The starting design is a 73-residue minibinder against phytanoyl-CoA dioxygenase (PhyH) from Micromonospora halophytica.

Target sequence: MTSASAIRDVASVVIGANAVLMEDKVTYKAALTEDAAWADLPILGEDVRKHSDAAYFAARGFGQVITMALCLDDCPAEAGALQVWPGSHERPARHQPTANQGPVVTDEDAPDEQAVTLEASAGTLLTWDAALVHASGPNRTDRPRRLLVLGYTASNA

Starting binder: MYTKEEILKKARENAKGQLERFPDLEAEYIPKEKGGIKAVKVVFAEPDNPDYPFITVLFLQKTGKVLFINDPH

Structure prediction before any mutation:
């Protein structure tokens, strides 16, 4: 909770207003083990999906939201580090529905060769514009990959 | 082998913060199978907005092991 308080202070600076926590979760990708070998296969490939948070926040009725993520583990490329499409936040990305997940940005609108992988060490704080297109790959390491993800919106004090 | 009820209980435990904040979220239980291996994806979404999930938890059904949380992140 102390780290959540410090992250809120950073979110307030980024927003330019008093930040209020509207979402918190730990995203998690299990370490590769014999039991998880199947999880590297097609199901995990389907989980590396391109999207922007803005599409989801708008559909839920939220206005401006800033996402903050604290790396709880080292996050090299092979652990499923965040992949981003630089500049993609400058115009709304089209999203297509999926059968059993939320909408995603197509490969045509976010070509893989334009992605940049954001490797980070434990303790790194990441933040991104809600319109930024991003994805992440499977965790192929022998360690867990956890991100503490916090969504902040502006308070009208 | 973990039952549907056991998996749903584990999923709610893993989504506790979201459920406290958004108590109307409903769970969708989606079995998946490939190559003889059974997995379960549990998706939490608002009933009137099911295409925009808040949190997803993937389990290996045999052991109850959490494989990932919060796809598509």
């Amino acid at each position: 909770m102390t780290s959540a308080s410090a992250i809120r202070d950073v979110a307030s600076v980024v927003i330019g207003a008093n930040a209020v926590l509207m979402e918190d979760k730990v995203t998690y990708k299990a370490a590769l083990t014999e039991d998880a070998a199947w999880a590297d296969l097609p199901i995990l490939g389907e989980d590396v999906r391109k999207h922007s948070d803005a599409a989801y926040f708008a559909a839920r009725g939220f206005g401006q939201v800033i996402t903050m993520a604290l790396c709880l583990d080292d996050c090299p490329a092979e652990a499923g580090a965040l992949q981003v499409w630089p500049g993609s936040h400058e115009r709304p990305a089209r999203h297509q529905p999926t059968a059993n997940q939320g909408p995603v940005v197509t490969d045509e609108d976010a070509p893989d060769e334009q992605a940049v992988t954001l490797e980070a060490s434990a303790g790194t704080l990441l933040t991104w514009d809600a319109a930024l297109v991003h994805a992440s790959g499977p965790n192929r390491t022998d360690r867990p990959r956890r991100l503490l993800v916090l969504g902040y919106t502006a308070s009208n004090a | 082998m973990y039952t549907k009820e056991e998996i749903l209980k584990k999923a709610r435990e893993n989504a506790k913060g979201q459920l406290e904040r958004f108590p109307d979220l409903e769970a969708e239980y989606i079995p998946k199978e490939k190559g003889g291996i059974k997995a379960v994806k549990v998706v939490f979404a608002e009933p009137d907005n099911p295409d925009y999930p808040f949190i997803t938890v993937l389990f290996l059904q045999k052991t109850g092991k959490v494989l990932f949380i919060n796809d598509p992140h």

The binder's fourth strand pairs with the target through backbone hydrogen bonds, Leu67 to target Ala30 and Ile69 to target Tyr28. Its first helix lies against target Leu21, Glu23 and Asp24, its first strand reaches target Pro42 and Ile43, and the loop around Tyr52 rests on the helix carrying target Tyr56 and Arg60.

All structures and outcomes here are computed, with each verdict coming from a modelled interface and none from an experiment. Each variant is compared with its parent, the best design so far, and residues belong to the binder unless marked as the target's.

## Variant 1: position 71

Glycine in place of Asp71 ranks better. The aspartate has no steady partner, and glycine only grazes target Lys25 and Thr27, but neighbouring Pro72 gains a backbone hydrogen bond to target Lys25 and packing against target Phe57. Removing the side chain may let the tail settle more comfortably. This becomes the parent.

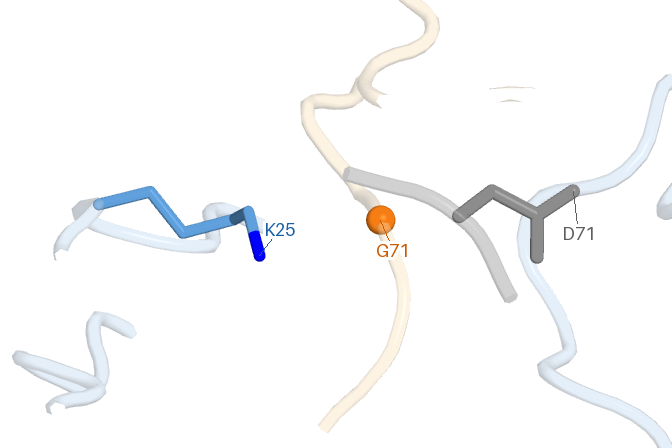
Glycine (orange) in place of Asp71 (gray, old binder overlaid on the new pose), with target Lys25 in blue. The close-ups each come from a single predicted structure, whose polar contacts are dashed; the description keeps to bonds found in a majority of the models.

## Variant 2: positions 52 and 53

With valine in place of Tyr52 and threonine in place of Pro53, predicted binding is reduced. Valine loses the ring's contacts with target Ala55, Tyr56 and Pro103, while threonine gives up proline's packing and its backbone hydrogen bond to target Arg60. Either loss could be responsible.

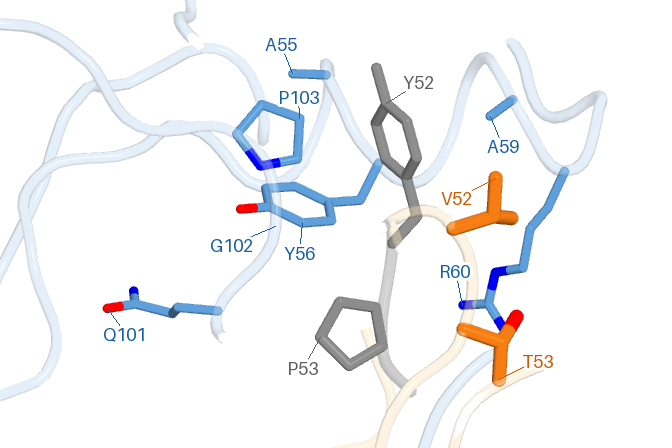
Valine and threonine in place of Tyr52 and Pro53, with target Ala55, Tyr56, Arg60 and Pro103.

## Variant 3: positions 17 and 34

Asparagine in place of Gly17, with glutamate in place of Lys34, is predicted to stabilize the complex. Asn17 adds a hydrogen bond to target Asp24. Where lysine meets only target Ile43, glutamate lies along target Leu41 to Leu44 and hydrogen-bonds to the backbone of target Ile43 and Leu44, whose amides are natural partners for a carboxylate. Either substitution may help, and both are kept.

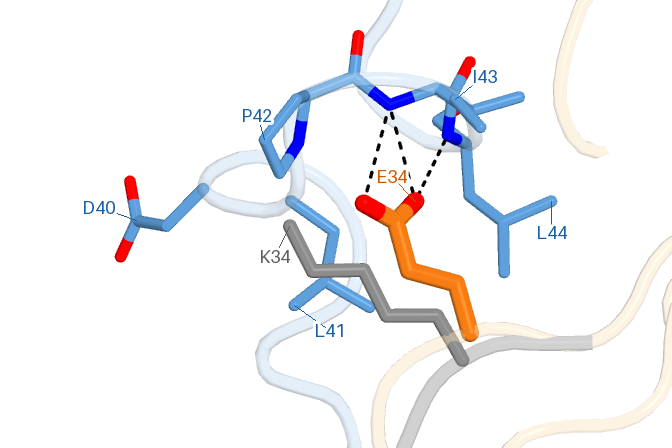
Glutamate in place of Lys34, beside target Asp40 to Leu44.

## Variant 4: positions 51 and 69

Histidine in place of Asp51, with methionine in place of Ile69, ranks far worse. Position 51 stays peripheral. Methionine keeps the backbone bond to target Tyr28 but loses the packing against it, and Pro72 lets go of target Lys25 and Phe57. A beta-branched side chain probably suits this strand better, though the histidine may share the blame.

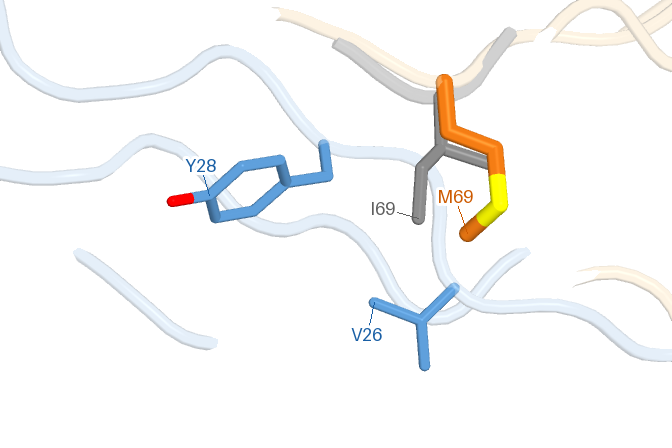
Methionine in place of Ile69, with target Val26 and Tyr28.

## Variant 5: positions 52, 70 and 72

The variant with asparagine in place of Tyr52, isoleucine in place of Asn70 and phenylalanine in place of Pro72 is expected to be a weaker binder. Position 70 touches target Val48 either way. Asn52 cannot reach target Ala59 or Pro103, and Phe72 picks up target His51 but loses target Phe57 and the backbone bond to target Lys25.

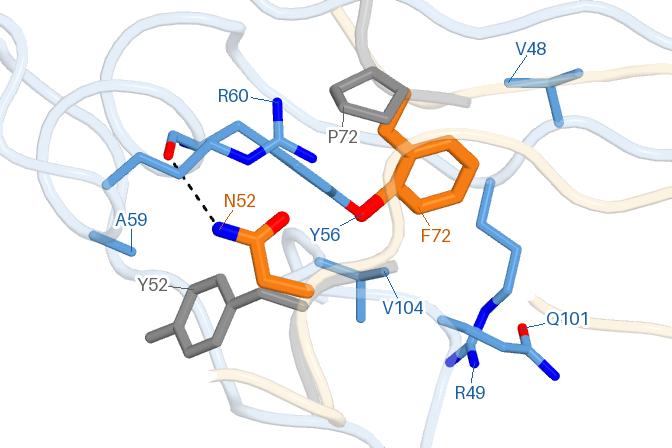
Phenylalanine in place of Pro72 and asparagine in place of Tyr52, with target Val48, Tyr56, Ala59 and Arg60.

## Variant 6: positions 34 and 71

Restoring lysine in place of Glu34 and aspartate in place of Gly71 is inferior by the score. Lysine only brushes target Asp40, giving up glutamate's packing and hydrogen bonds. The aspartate also undoes the earlier gain at position 71, so the drop cannot be pinned on lysine.

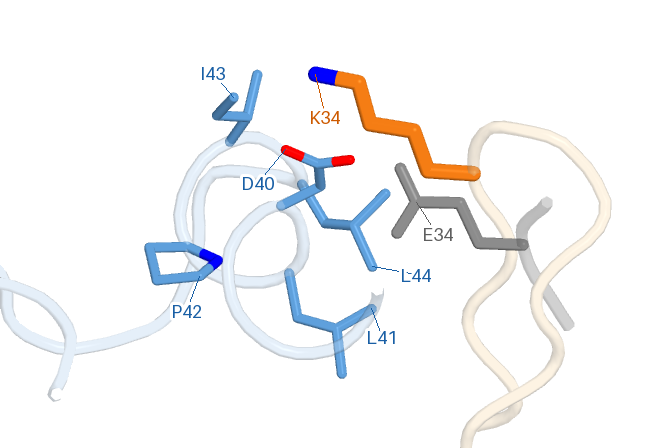
Lysine in place of Glu34, beside target Asp40 to Leu44.

## Variant 7: positions 52 and 72

Asparagine in place of Tyr52 and phenylalanine in place of Pro72, this time with Asn70 intact, rank worse. Asn52 retains only a backbone bond to target Arg60, and Phe72 again loses target Lys25 and Phe57. The pair is therefore unfavorable even without the isoleucine.

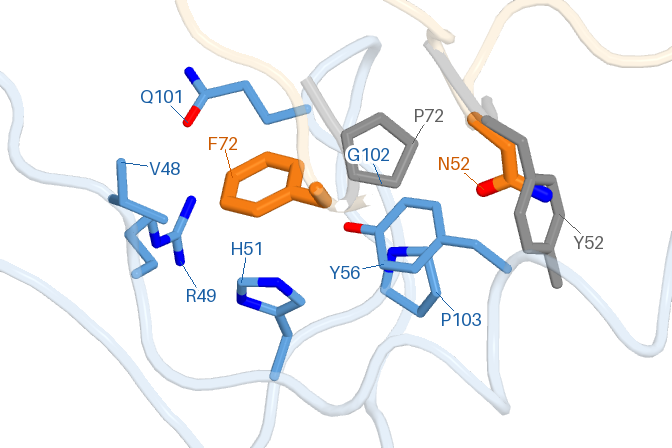
Phenylalanine in place of Pro72 and asparagine in place of Tyr52, with target His51, Tyr56, Gln101 and Pro103.

## Variant 8: positions 21 and 73

With methionine in place of Arg21 and serine in place of His73, predicted binding is improved. Methionine exchanges a salt bridge to target Asp24 for packing along target Leu21 to Asp24, and Asn17, Gln18 and Phe22 gain contacts on that strand. Serine sheds most of histidine's contacts but keeps the backbone bond to target Asp53 and meets target His51. Both carry forward, with their separate effects unresolved.

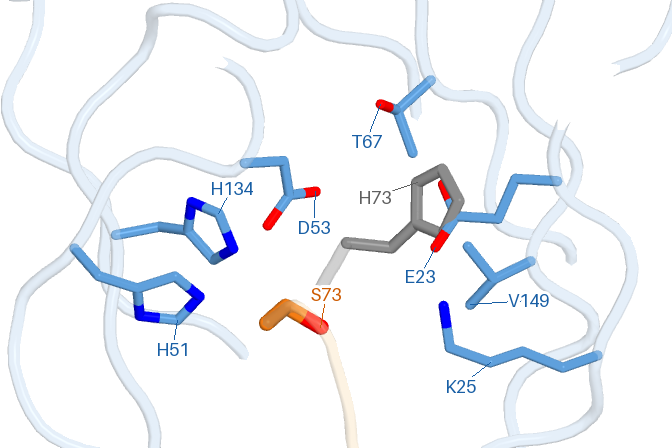
Serine in place of His73, with target Glu23, Lys25, His51, Asp53 and His134.

## Variant 9: positions 18, 46 and 68

The design with phenylalanine in place of Gln18, proline in place of Glu46 and serine in place of Phe68 is expected to be a stronger binder. Glutamine hydrogen-bonds to the target backbone, whereas Phe18 lies against target Glu23 and Lys25 and pairs its own backbone with target Asp24. Long charged side chains have nonpolar stems that can support a ring. Pro46 forfeits a salt bridge to target Arg60, but Asp48 forms one, and position 68 stays marginal. All three enter the parent.

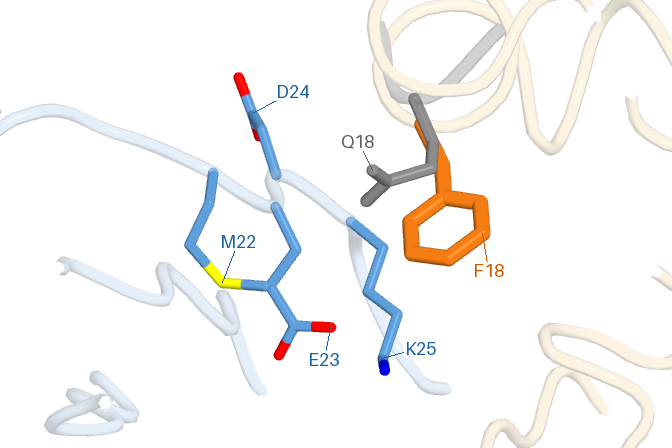
Phenylalanine in place of Gln18, with target Met22 to Lys25.

## Variant 10: position 24

Lysine in place of the binder's Asp24 is predicted to destabilize the complex severely. The aspartate forms a salt bridge with target Arg60, while lysine finds no steady partner. The likely cost is the broken bridge, perhaps compounded by repulsion between positive charges.

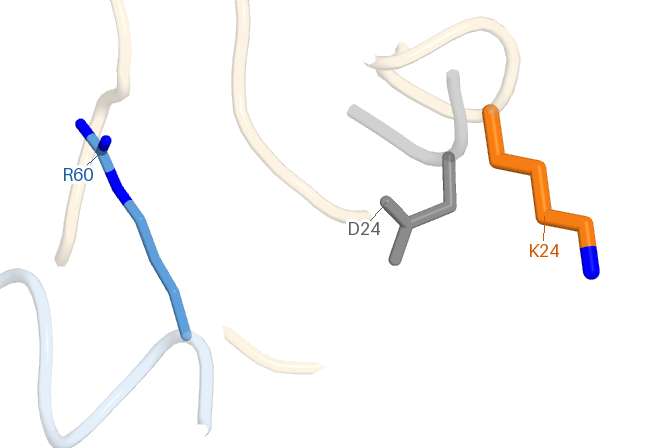
Lysine in place of binder Asp24, with target Arg60.

## Variant 11: positions 34, 46 and 66

Alanine in place of Glu34, phenylalanine in place of Pro46 and leucine in place of Val66 together rank far worse. Ala34 loses target Pro42, Phe46 leans on target Arg60, and Leu66 still meets target Tyr28. Phe18 also slips off target Lys25, but these modest shifts do not readily explain so large a drop.

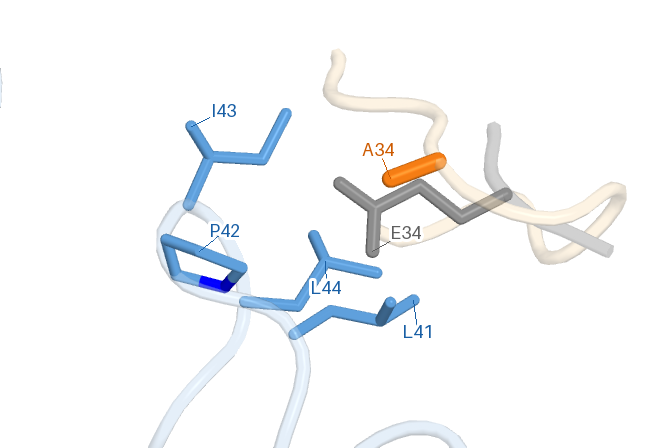
Alanine in place of Glu34, beside target Leu41 to Leu44.

## Variant 12: positions 67 and 71

Glutamate in place of Leu67, with alanine in place of Gly71, is far inferior by the score. The binder can no longer be placed reliably, so its new contacts are unknown. In the parent, Leu67 pairs with target Ala30 and rests against target Trp38, a plausibly poor setting for a charge. Alanine might also disturb the tail.

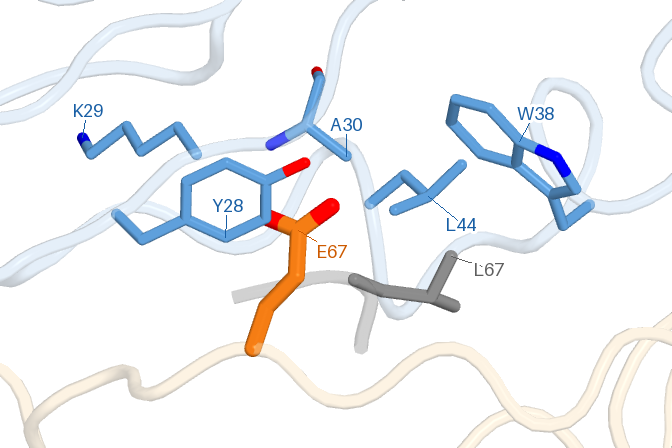
Glutamate in place of Leu67, overlaid on the parent's pose, with target Tyr28, Ala30, Trp38 and Leu44.

## Variant 13: position 14

Aspartate in place of Asn14 leaves predicted binding essentially unchanged. Neither residue steadily contacts the target, which probably explains the tolerance. The parent stays as it is.

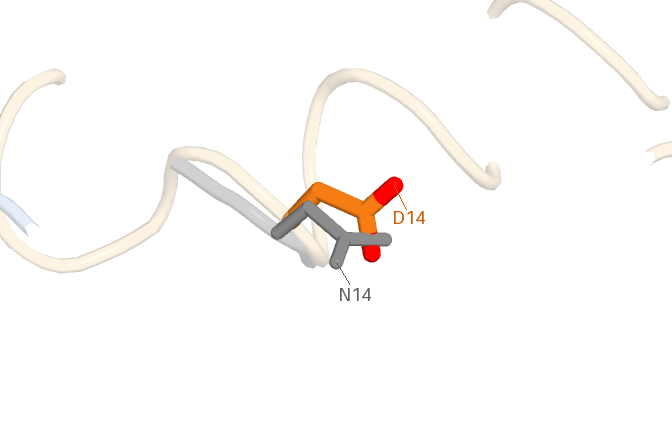
Aspartate in place of Asn14, with no target residue near enough to draw.

## Variant 14: position 20

Lysine in place of Glu20 ranks about the same and is not kept. This is a charge reversal like that at position 24, but here neither side chain has a steady partner on the target.

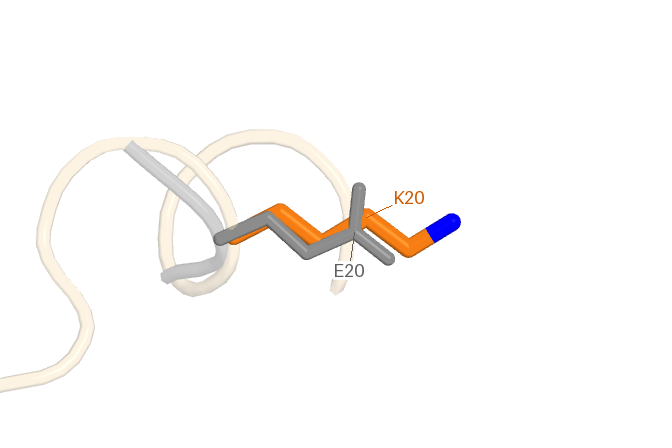
Lysine in place of Glu20, with no target residue within drawing range.

## Variant 15: positions 32, 34 and 54

With isoleucine in place of Lys32, lysine in place of Glu34 and leucine in place of Phe54, predicted binding is about unchanged. Position 32 shifts from target Ile43 to Leu44, Lys34 makes only glancing contact, and Leu54 keeps target Phe57 while trading target Arg60 for Tyr56. Glu34 is thus dispensable in this combination, possibly because the new hydrophobic packing compensates. None is carried forward.

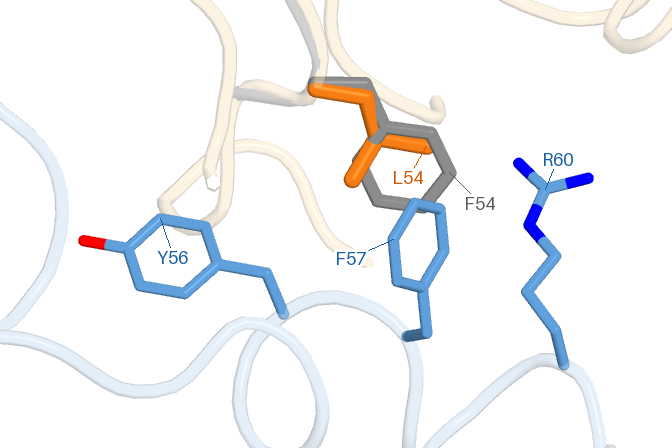
Leucine in place of Phe54, with target Tyr56, Phe57 and Arg60.

## Variant 16: positions 39, 54 and 69

Phenylalanine in place of Ala39, isoleucine in place of Phe54 and valine in place of Ile69 are predicted to destabilize the complex. Phe39 gains target Ile43, and Val69 preserves both the backbone bond and the packing with target Tyr28. The likelier costs are that Ile54 loses target Phe57 and Arg60, Asp48 loses its salt bridge, and Leu67 leaves target Trp38.

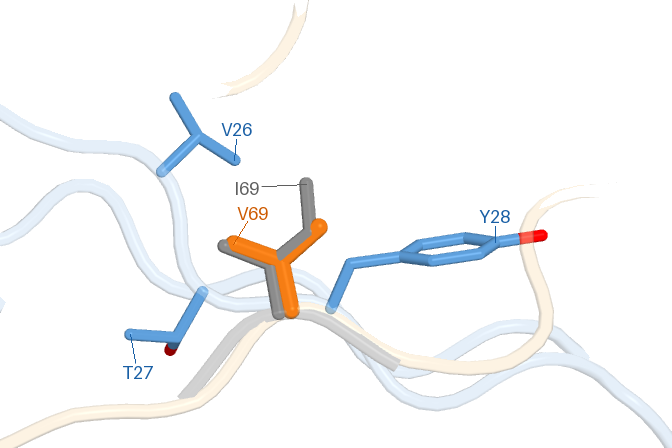
Valine in place of Ile69, with target Val26, Thr27 and Tyr28.

## Variant 17: position 21

Alanine in place of Met21 ranks about level with the parent, although the packing along target Leu21 to Asp24 nearly vanishes. Variant 8 may therefore owe more to removing arginine, or to Ser73, than to methionine's contacts. Met21 stays.

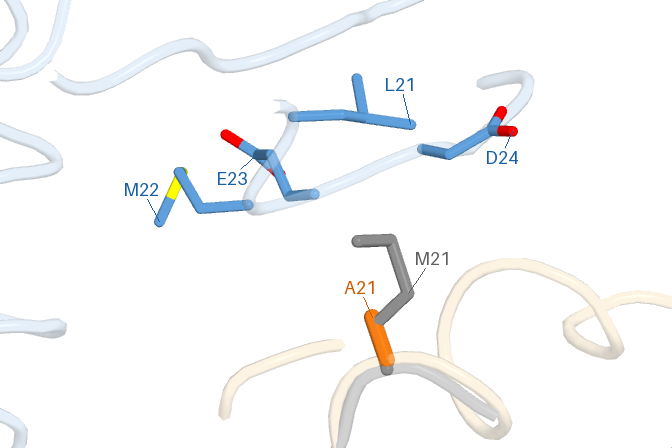
Alanine in place of Met21, with target Leu21 to Asp24.

## Variant 18: positions 34 and 53

With aspartate in place of Glu34 and leucine in place of Pro53, predicted binding is sharply reduced. Asp34 stays engaged, even hydrogen-bonding to the backbone of target Ile43. Position 53 moves from target Gly102 onto target Arg60, the Asp24 salt bridge disappears, and Phe22 loses target Met22 and Phe62. Leucine may be crowding the arginine, though neither substitution is tested alone.

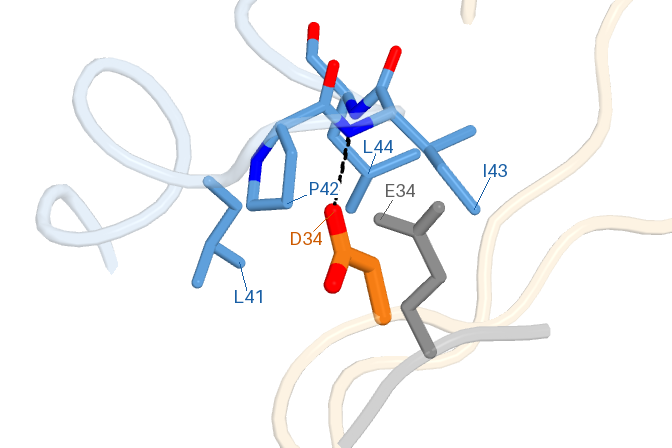
Aspartate in place of Glu34, beside target Leu41 to Leu44.

## Variant 19: position 48

Serine in place of Asp48 is about equal by the score and is not adopted. It removes a salt bridge to target Arg60, but binder Asp24 still supplies one, which appears to be enough.

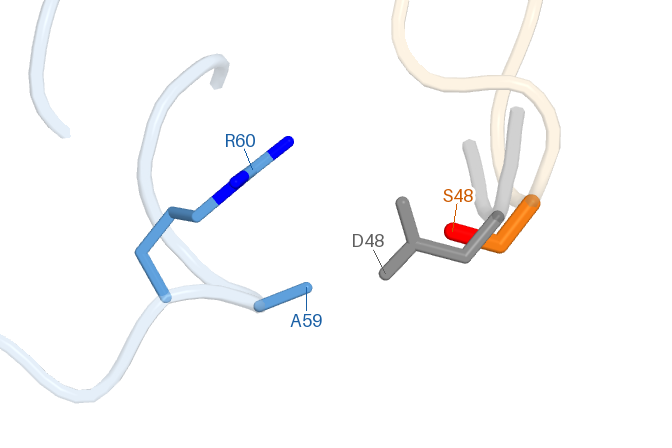
Serine in place of Asp48, with target Ala59 and Arg60.

## What the predictions favor

Variant 9 is the overall best, ranking far better than the start with a confidently predicted interface. It carries Asn17, Phe18, Met21, Glu34, Pro46, Ser68, Gly71 and Ser73.

Final binder: MYTKEEILKKARENAKNFLEMFPDLEAEYIPKEEGGIKAVKVVFAPPDNPDYPFITVLFLQKTGKVLSINGPS

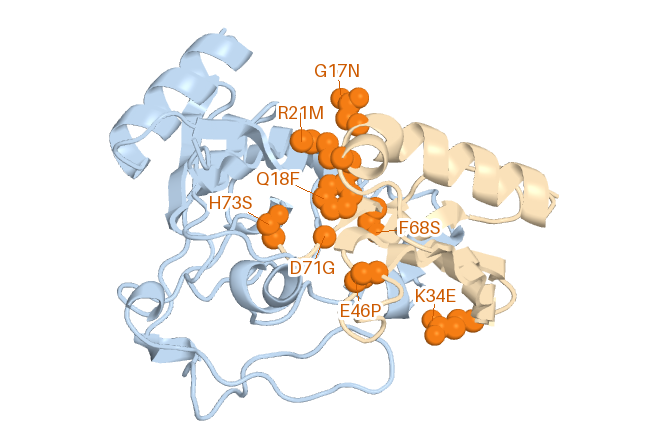
The final complex, with the target pale blue, the binder pale orange and side chains that differ from the start as orange spheres.

The predictions favor a strand paired with target Tyr28 and Ala30, with leucine at 67 against target Trp38 and a beta-branched hydrophobic residue at 69. The two preferences isolated by single substitutions are glycine over aspartate at 71, and aspartate over lysine at 24, facing target Arg60.

Combined substitutions give more tentative support to aromatic rings at 18, over target Glu23 and Lys25, and at 52, against target Tyr56 and Pro103. They also favor prolines at 53 and 72, phenylalanine or leucine at 54 against target Phe57, and glutamate at 34 beside target Leu41 to Ile43, though that glutamate is replaceable in one combination. Positions 14, 20, 21 and 48 tolerate the substitutions tried.

The modelled results argue against a positive charge or added bulk next to target Arg60, a charged residue at 67, and smaller replacements for Tyr52.